Fitting a minibinder to the nucleoid-associated protein J3U87_11015

An exposed strand edge needs backbone hydrogen bonds, while a nonpolar helical surface needs side chains shaped to cover it. This site on J3U87_11015, a nucleoid-associated protein from Acanthopleuribacteraceae, posed both problems side by side, with charged residues around the rim. All structures were computed, and the effect of each substitution was inferred from a model's assessment of the interface rather than measured.

Target sequence: MFDMNQIQQLMGQAQQAQQQMKERLAKMAIQGSAGGSAVQVVVNGNKEVTKITINPTAMEDPEYLADMILAALNSAYAEVDNQVKDSLSGMLGGIDMSQIANLFRQ

Starting binder sequence: MRKWRRTKDYVLIAEVEEEDGELVVRIYFIPIADPGKAELSEFRPSKIGPDAVEFEVRSIPLN

In silico complex, binder last:
């Protein structure tokens, strides 16, 4: 028999877990690079590009630079999916379904 | 200069332009399944070193 106070507590805990996940993803920093030292990028878990670093020698050729930026981003985005998956597994493991089930068992 | 790359899940567009003597990089991220969630990030130089120029997000205009 579920108490409305227990249901509200569970929903609040789920909201806190979602907020923690969003903040955790935003704080992730995944690097990608291309052209050796030509371009480095940093992307977070929400796939937002937060930083780009460019070697001045690459700035002389805009076509090459654009290609290297795309290559670096592609490398970083491929790694984002792996690291987000690992981060979510750790977070979900910290929110044990047994703990939630115990709230319903009195 | 504009280049783009498509994967099965998204399109990336990189634009490299010079504005007022400053290099500007714009990145579009366009989810194929939901183009309304497209994002634009604009990067301008923030720290200039001998071997590296760091670029930071300055604004994100979408219209």
């Amino acid at each position: 028999m579920f108490d409305m106070n227990q249901i509200q507590q569970l929903m609040g805990q789920a909201q806190q877990a979602q907020q923690q996940m969003k903040e955790r993803l935003a704080k992730m920093a995944i690097q990608g690079s291309a052209g050796g030292s030509a371009v480095q990028v940093v992307v977070n878990g929400n796939k937002e590009v937060t930083k780009i670093t460019i070697n001045p020698t690459a700035m002389e050729d805009p076509e090459y630079l654009a290609d290297m930026i795309l290559a670096a981003l592609n490398s970083a985005y491929a790694e984002v999916d792996n690291q987000v998956k690992d981060s979510l597994s750790g977070m979900l493991g910290g929110i044990d379904m047994s703990q939630i089930a115990n709230l319903f068992r009195q | 200069m504009r280049k783009w790359r498509r994967t099965k899940d998204y399109v990336l567009i990189a634009e490299v332009e010079e504005e007022d003597g400053e290099l500007v990089v714009r990145i579009y991220f366009i989810p194929i399944a939901d183009p309304g969630k497209a994002e634009l990030s604009e990067f301008r130089p923030s720290k200039i070193g001998p071997d590296a120029v760091e670029f930071e997000v300055r604004s994100i205009p979408l219209n």

The 63-residue binder paired its fifth strand with the target's edge, binder V53 and F55 making backbone hydrogen bonds with target I54 and I52. Its first three strands lay against the target's helical surface, and its fourth placed F43 against target V49, K51 and I52. Each candidate was built from and compared with the template, meaning the best design so far.

K3E+Y10W+V25I+I27M reduced predicted binding. Binder K3 had formed salt bridges with target E63 and D67, whereas the glutamate found no lasting partner. Binder W10 stayed on target Y77, and I25 and M27 added target I52 and I69 respectively, but binder F29 lost Y77. The charge reversal was a plausible cause, though it could not be separated from the other substitutions.

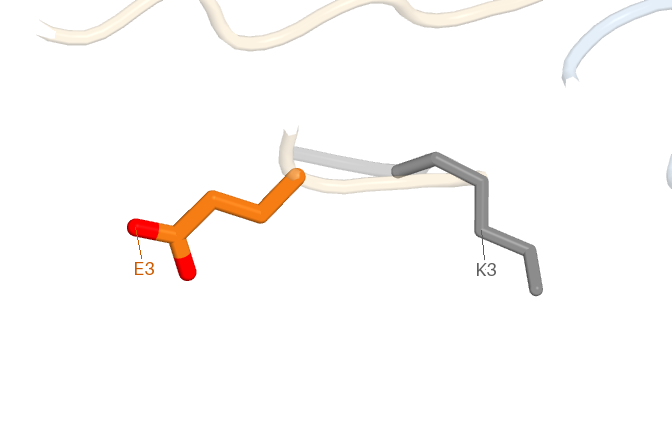
K3E, with the old binder laid onto the new pose, the old side chain gray and the new one orange; target residues, blue in close-ups, are too distant to appear here. In every panel, a dashed line is a polar contact in that particular model; the text counts only contacts that most of the models share.

A14L+F43V came out far behind in the prediction. Binder L14 added target A66 to the alanine's contacts with I69 and L70. At binder position 43, valine kept target I52 but gave up V49 and K51, and binder D51 lost its backbone hydrogen bond to target N55. These losses suggested trouble along the strand edge, although either substitution could have been responsible.

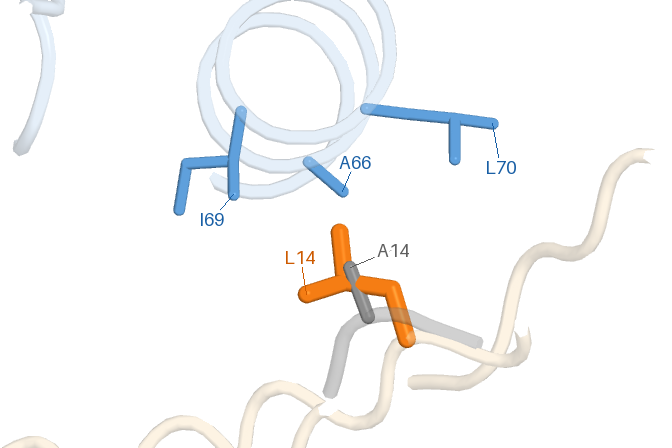
A14L with target A66, I69 and L70.

D51R left predicted binding essentially unchanged. This binder loop residue made a backbone hydrogen bond to target N55 both before and after. A main-chain interaction can survive a change of side chain, which probably explained why reversing the charge mattered so little.

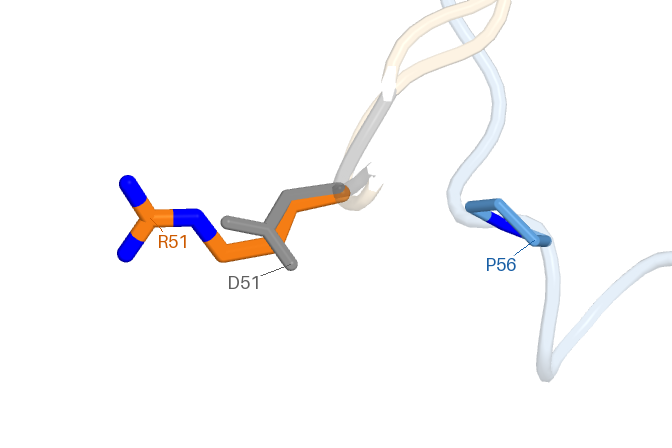
D51R beside target P56.

R5V+Y10F improved predicted binding and became the template. On the binder's first strand, R5 had rested on target L70, while valine only grazed L70 and N74. On the second, F10 lay against target Y77 as the tyrosine had. Removing a charge and a hydroxyl may have made this largely nonpolar patch easier to bury, but the contacts showed no clear gain.

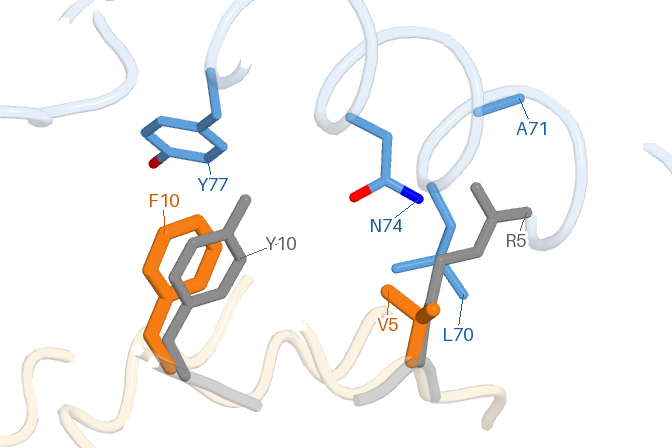
R5V+Y10F with target L70, A71, N74 and Y77.

F43W+V57S made no appreciable difference to the prediction. The larger ring at binder position 43 retained target V49, K51 and I52 and also reached T50. On the neighboring binder strand, serine lost the contact that V57 had made with that same T50. A gain and a loss may have cancelled, or neither may have mattered much.

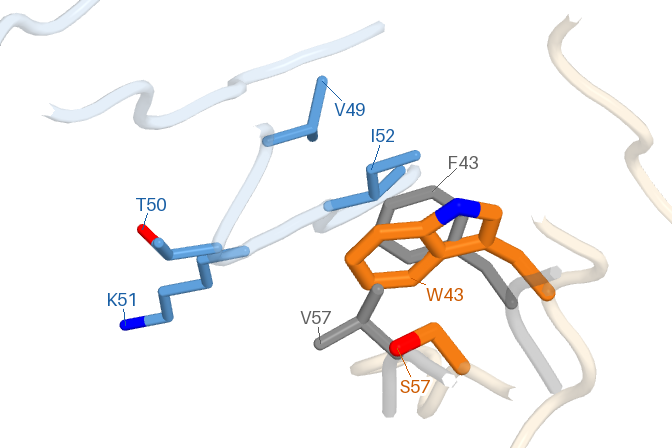
F43W+V57S with target V49, T50, K51 and I52.

S59Q was predicted to boost binding and was carried forward. Neither serine nor glutamine held a consistent target contact from this position on the binder's fifth strand. The improvement belonged to this single substitution, but the contacts did not explain it.

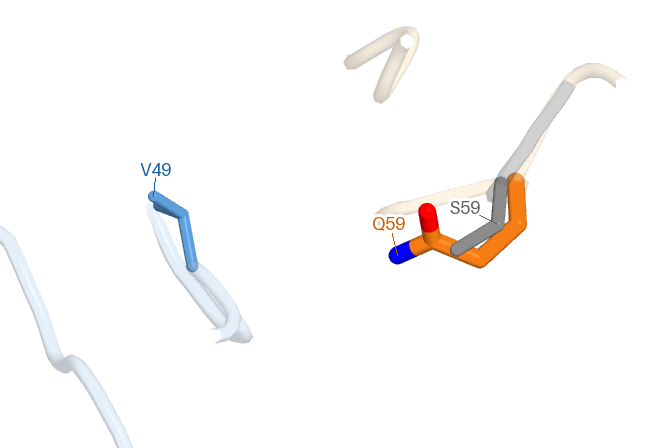
S59Q near target V49.

With V11I+E39K, predicted binding stayed about level, and the template was retained. Binder position 11 remained off the interface. On the fourth strand, binder E39 had sat near the like-charged target E48, whereas lysine lay against target K47 and E48, and binder S41 gained a hydrogen bond to the backbone of target V49. The charges looked better matched, yet the pair brought no clear benefit.

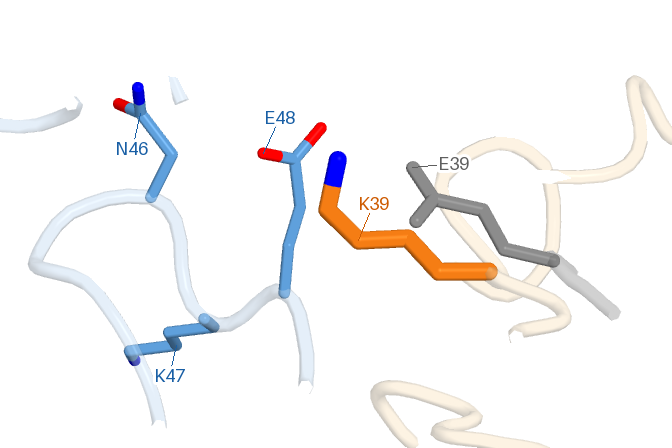
E39K with target N46, K47 and E48.

W4M+E54Y was expected neither to help nor to hurt. Binder position 4 only brushed target L70 with either side chain. On the pairing strand, binder E54 had made a salt bridge with target K51, and tyrosine leaned on target T53 instead. That salt bridge therefore seemed replaceable, at least when another contact took its place.

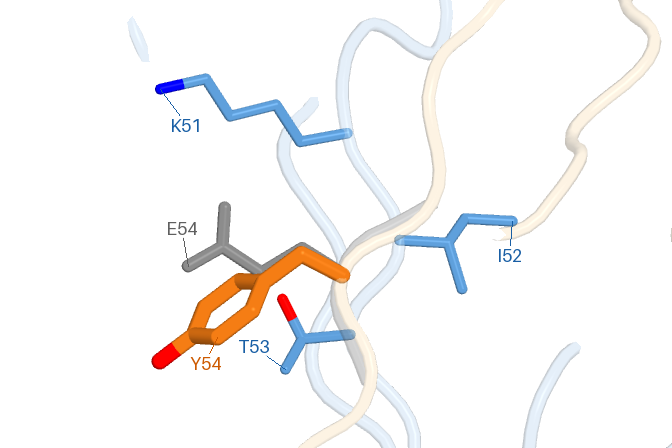
E54Y with target K51, I52 and T53.

F43V alone gave a far poorer predicted binder. The valine again held target I52 without reaching V49 or K51, and the hydrogen bond from binder D51 to target N55 again disappeared. This substitution was thus sufficient to account for the earlier result with A14L. Lost ring contacts, or an awkward fit of the branched valine, may have disturbed the strand edge in this template.

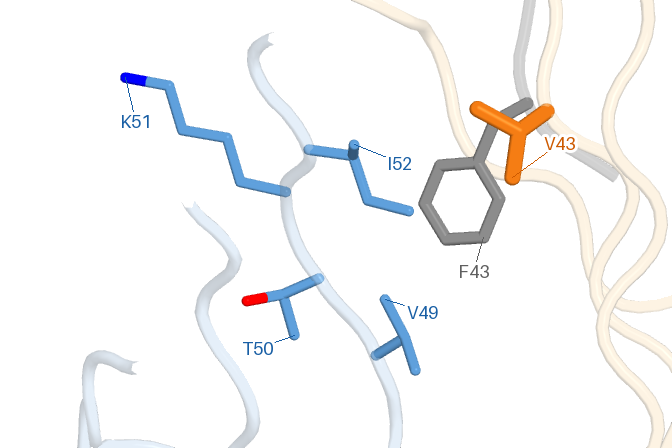
F43V with target V49, T50, K51 and I52.

F10M+I27V+G49M+E54A was predicted to diminish binding. Binder M10 and V27 still met target Y77 and L73 respectively, but binder L12 slipped off Y77. In the binder loop, M49 lost the glycine's faint touch on target P56, and binder A54 could not keep the salt bridge to target K51. Thinner packing in several places was a reasonable explanation, with no single substitution identifiable as the cause.

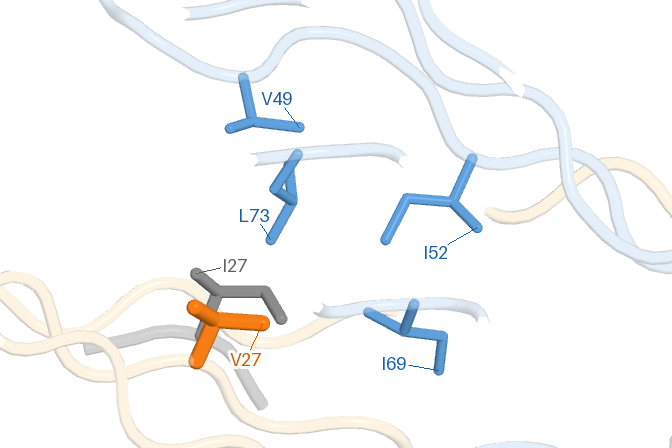
I27V with target V49, I52, I69 and L73.

V5L+V16L+E39K+F43A came out ahead in the prediction and became the template. Binder L5 settled onto target L70 and N74, which valine had only skimmed, while binder L16 exchanged target P62 for I69 and kept L65 and A66. Binder K39 formed a salt bridge with target E48, and binder S41 again bonded to the backbone of target V49, a residue that binder I27 now reached too.

The surprise was binder A43, which scarcely touched target I52. A large side chain there was evidently not essential in this setting. The leucines and lysine may have compensated for the missing ring, or alanine may have fitted where valine did not. The improvement could be assigned only to the group.

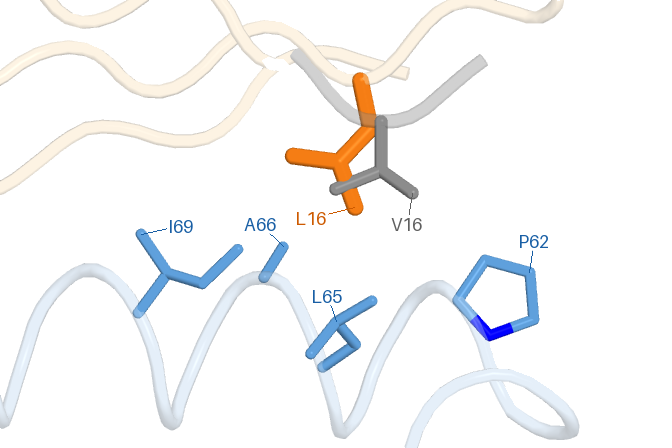
V16L with target P62, L65, A66 and I69.

Predicted binding was unchanged by L23R. On the binder's third strand, arginine rested against target M59 as leucine had, while small contacts came and went elsewhere. Its aliphatic stem presumably stood in for the leucine, leaving the charged end free to face solvent.

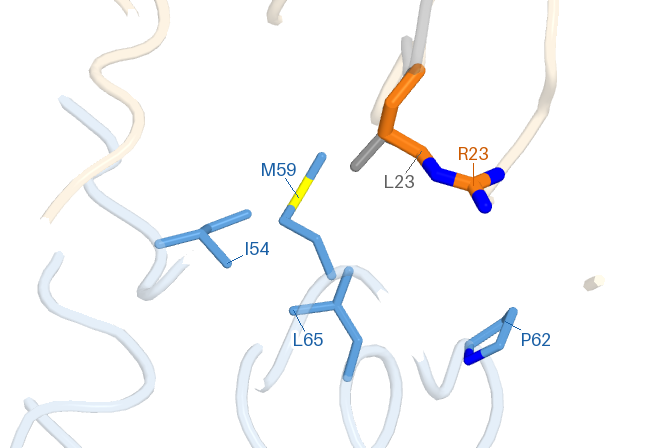
L23R with target I54, M59, P62 and L65.

L16V+F29Q+K39E+Q59V was expected to hurt binding. Binder V16 returned from target I69 to P62, and E39 lost the salt bridge to target E48. Binder Q29 hydrogen-bonded to target Y77 but lacked the phenylalanine's contact with K47. In the template, binder Q59 had by now come to touch target E48 and bond to the backbone of V49, and valine did neither. The losses clustered on the target loop from K47 to V49, suggesting that its engagement mattered.

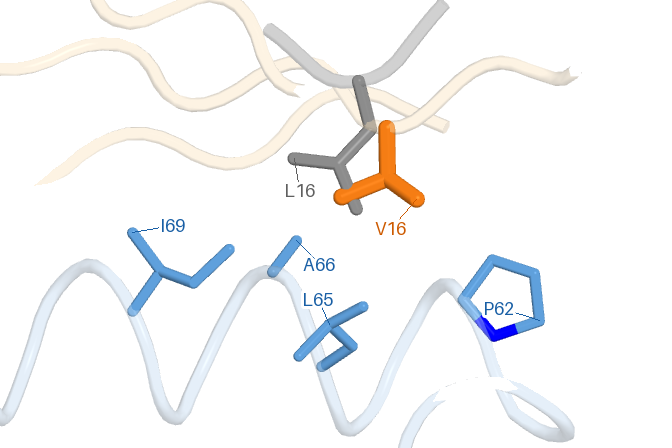
L16V with target P62, L65, A66 and I69.

A14I came out about even with the template in the prediction. From the binder's second strand, alanine touched target L70, and isoleucine extended this to A66 and I69. There was apparently room for a larger nonpolar residue against the helix, but filling it brought no evident advantage.

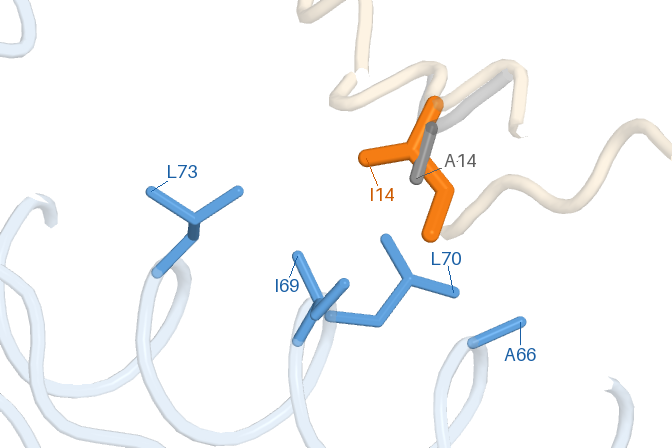
A14I with target A66, I69, L70 and L73.

S41V+D51N was a poorer predicted binder. Without its hydroxyl, binder position 41 lost the hydrogen bond to the backbone of target V49, and its packing there went too. Binder I27 also left V49 and binder F10 left target Y77, despite new salt bridges elsewhere. Since binder N51 kept its backbone bond to target N55, and arginine had been tolerated there, S41V was the likelier cause.

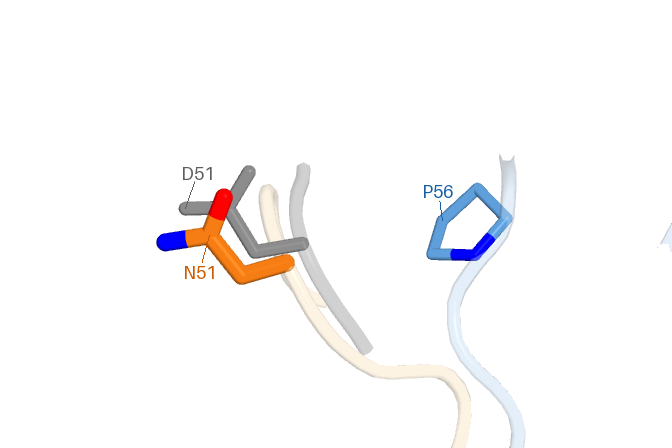
D51N beside target P56.

L23M had little effect on predicted binding. The binder's methionine kept the contact with target M59 and also reached L65. Taken with the arginine result, this suggested that various side chains with an aliphatic stretch served equally well at this position.

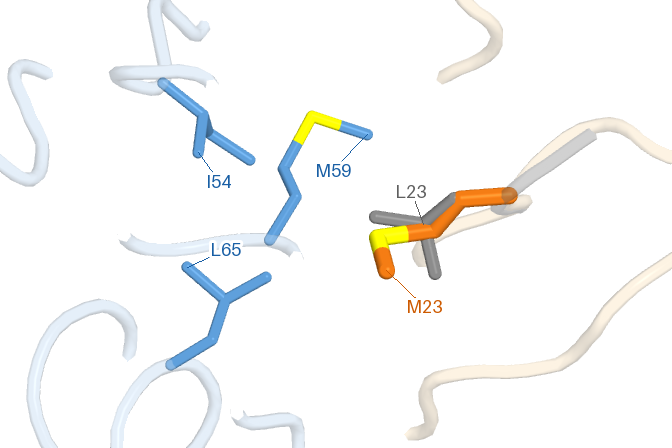
L23M with target I54, M59 and L65.

K3E+I13V+L23M+P50M left predicted binding about where it was. Binder E3 kept target A66 but lost the salt bridges to E63 and D67, and sat near the negative charge of D67. Binder M23 again added target L65, while binder positions 13 and 50 stayed marginal. Unless the other substitutions masked a penalty, the lysine's salt bridges mattered less in this template than the first candidate had suggested.

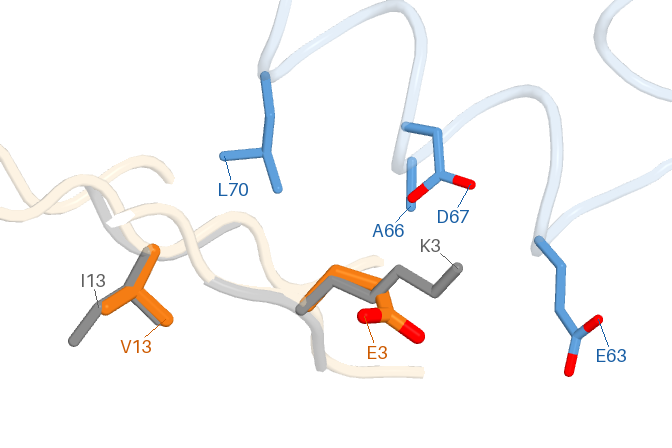
K3E+I13V with target E63, A66, D67 and L70.

The best design overall was the template established by V5L+V16L+E39K+F43A, which differed from the start by R5L+Y10F+V16L+E39K+F43A+S59Q. It was a far better predicted binder than the starting design, and its interface was modelled with confidence.

Final binder sequence: MRKWLRTKDFVLIAELEEEDGELVVRIYFIPIADPGKAKLSEARPSKIGPDAVEFEVRQIPLN

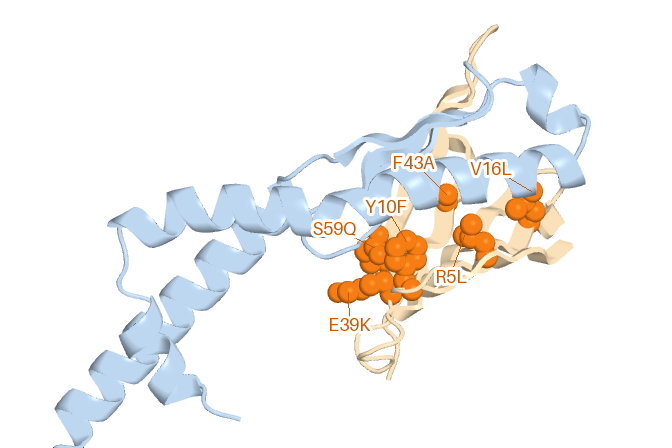
The whole final complex, with the target pale blue, the binder pale orange and the side chains that differ from the start shown as orange spheres.

The predictions favored a binder that paired with the target's strand through V53 and F55 and laid a nonpolar face over the helical surface. That face used leucines at binder positions 5 and 16 against target L70 and I69, aliphatic residues at 12, 25 and 27, and phenylalanines at 10 and 29 around target Y77. At the target loop from K47 to V49, they favored polar partners: binder K39 opposite the acidic E48, with S41 and Q59 bonding to the backbone of V49. Most of these preferences emerged from grouped substitutions, and only glutamine at 59 improved the prediction on its own.

Binder positions 14, 23 and 51 tolerated change, and the salt bridges from positions 3 and 54 appeared dispensable in some settings. The clearest thing to avoid was valine at binder position 43, although aromatic residues and, alongside other substitutions, alanine were accepted. The predictions also disfavored combinations that replaced the rings around target Y77 with nonaromatic side chains or removed the polar partners of the target loop.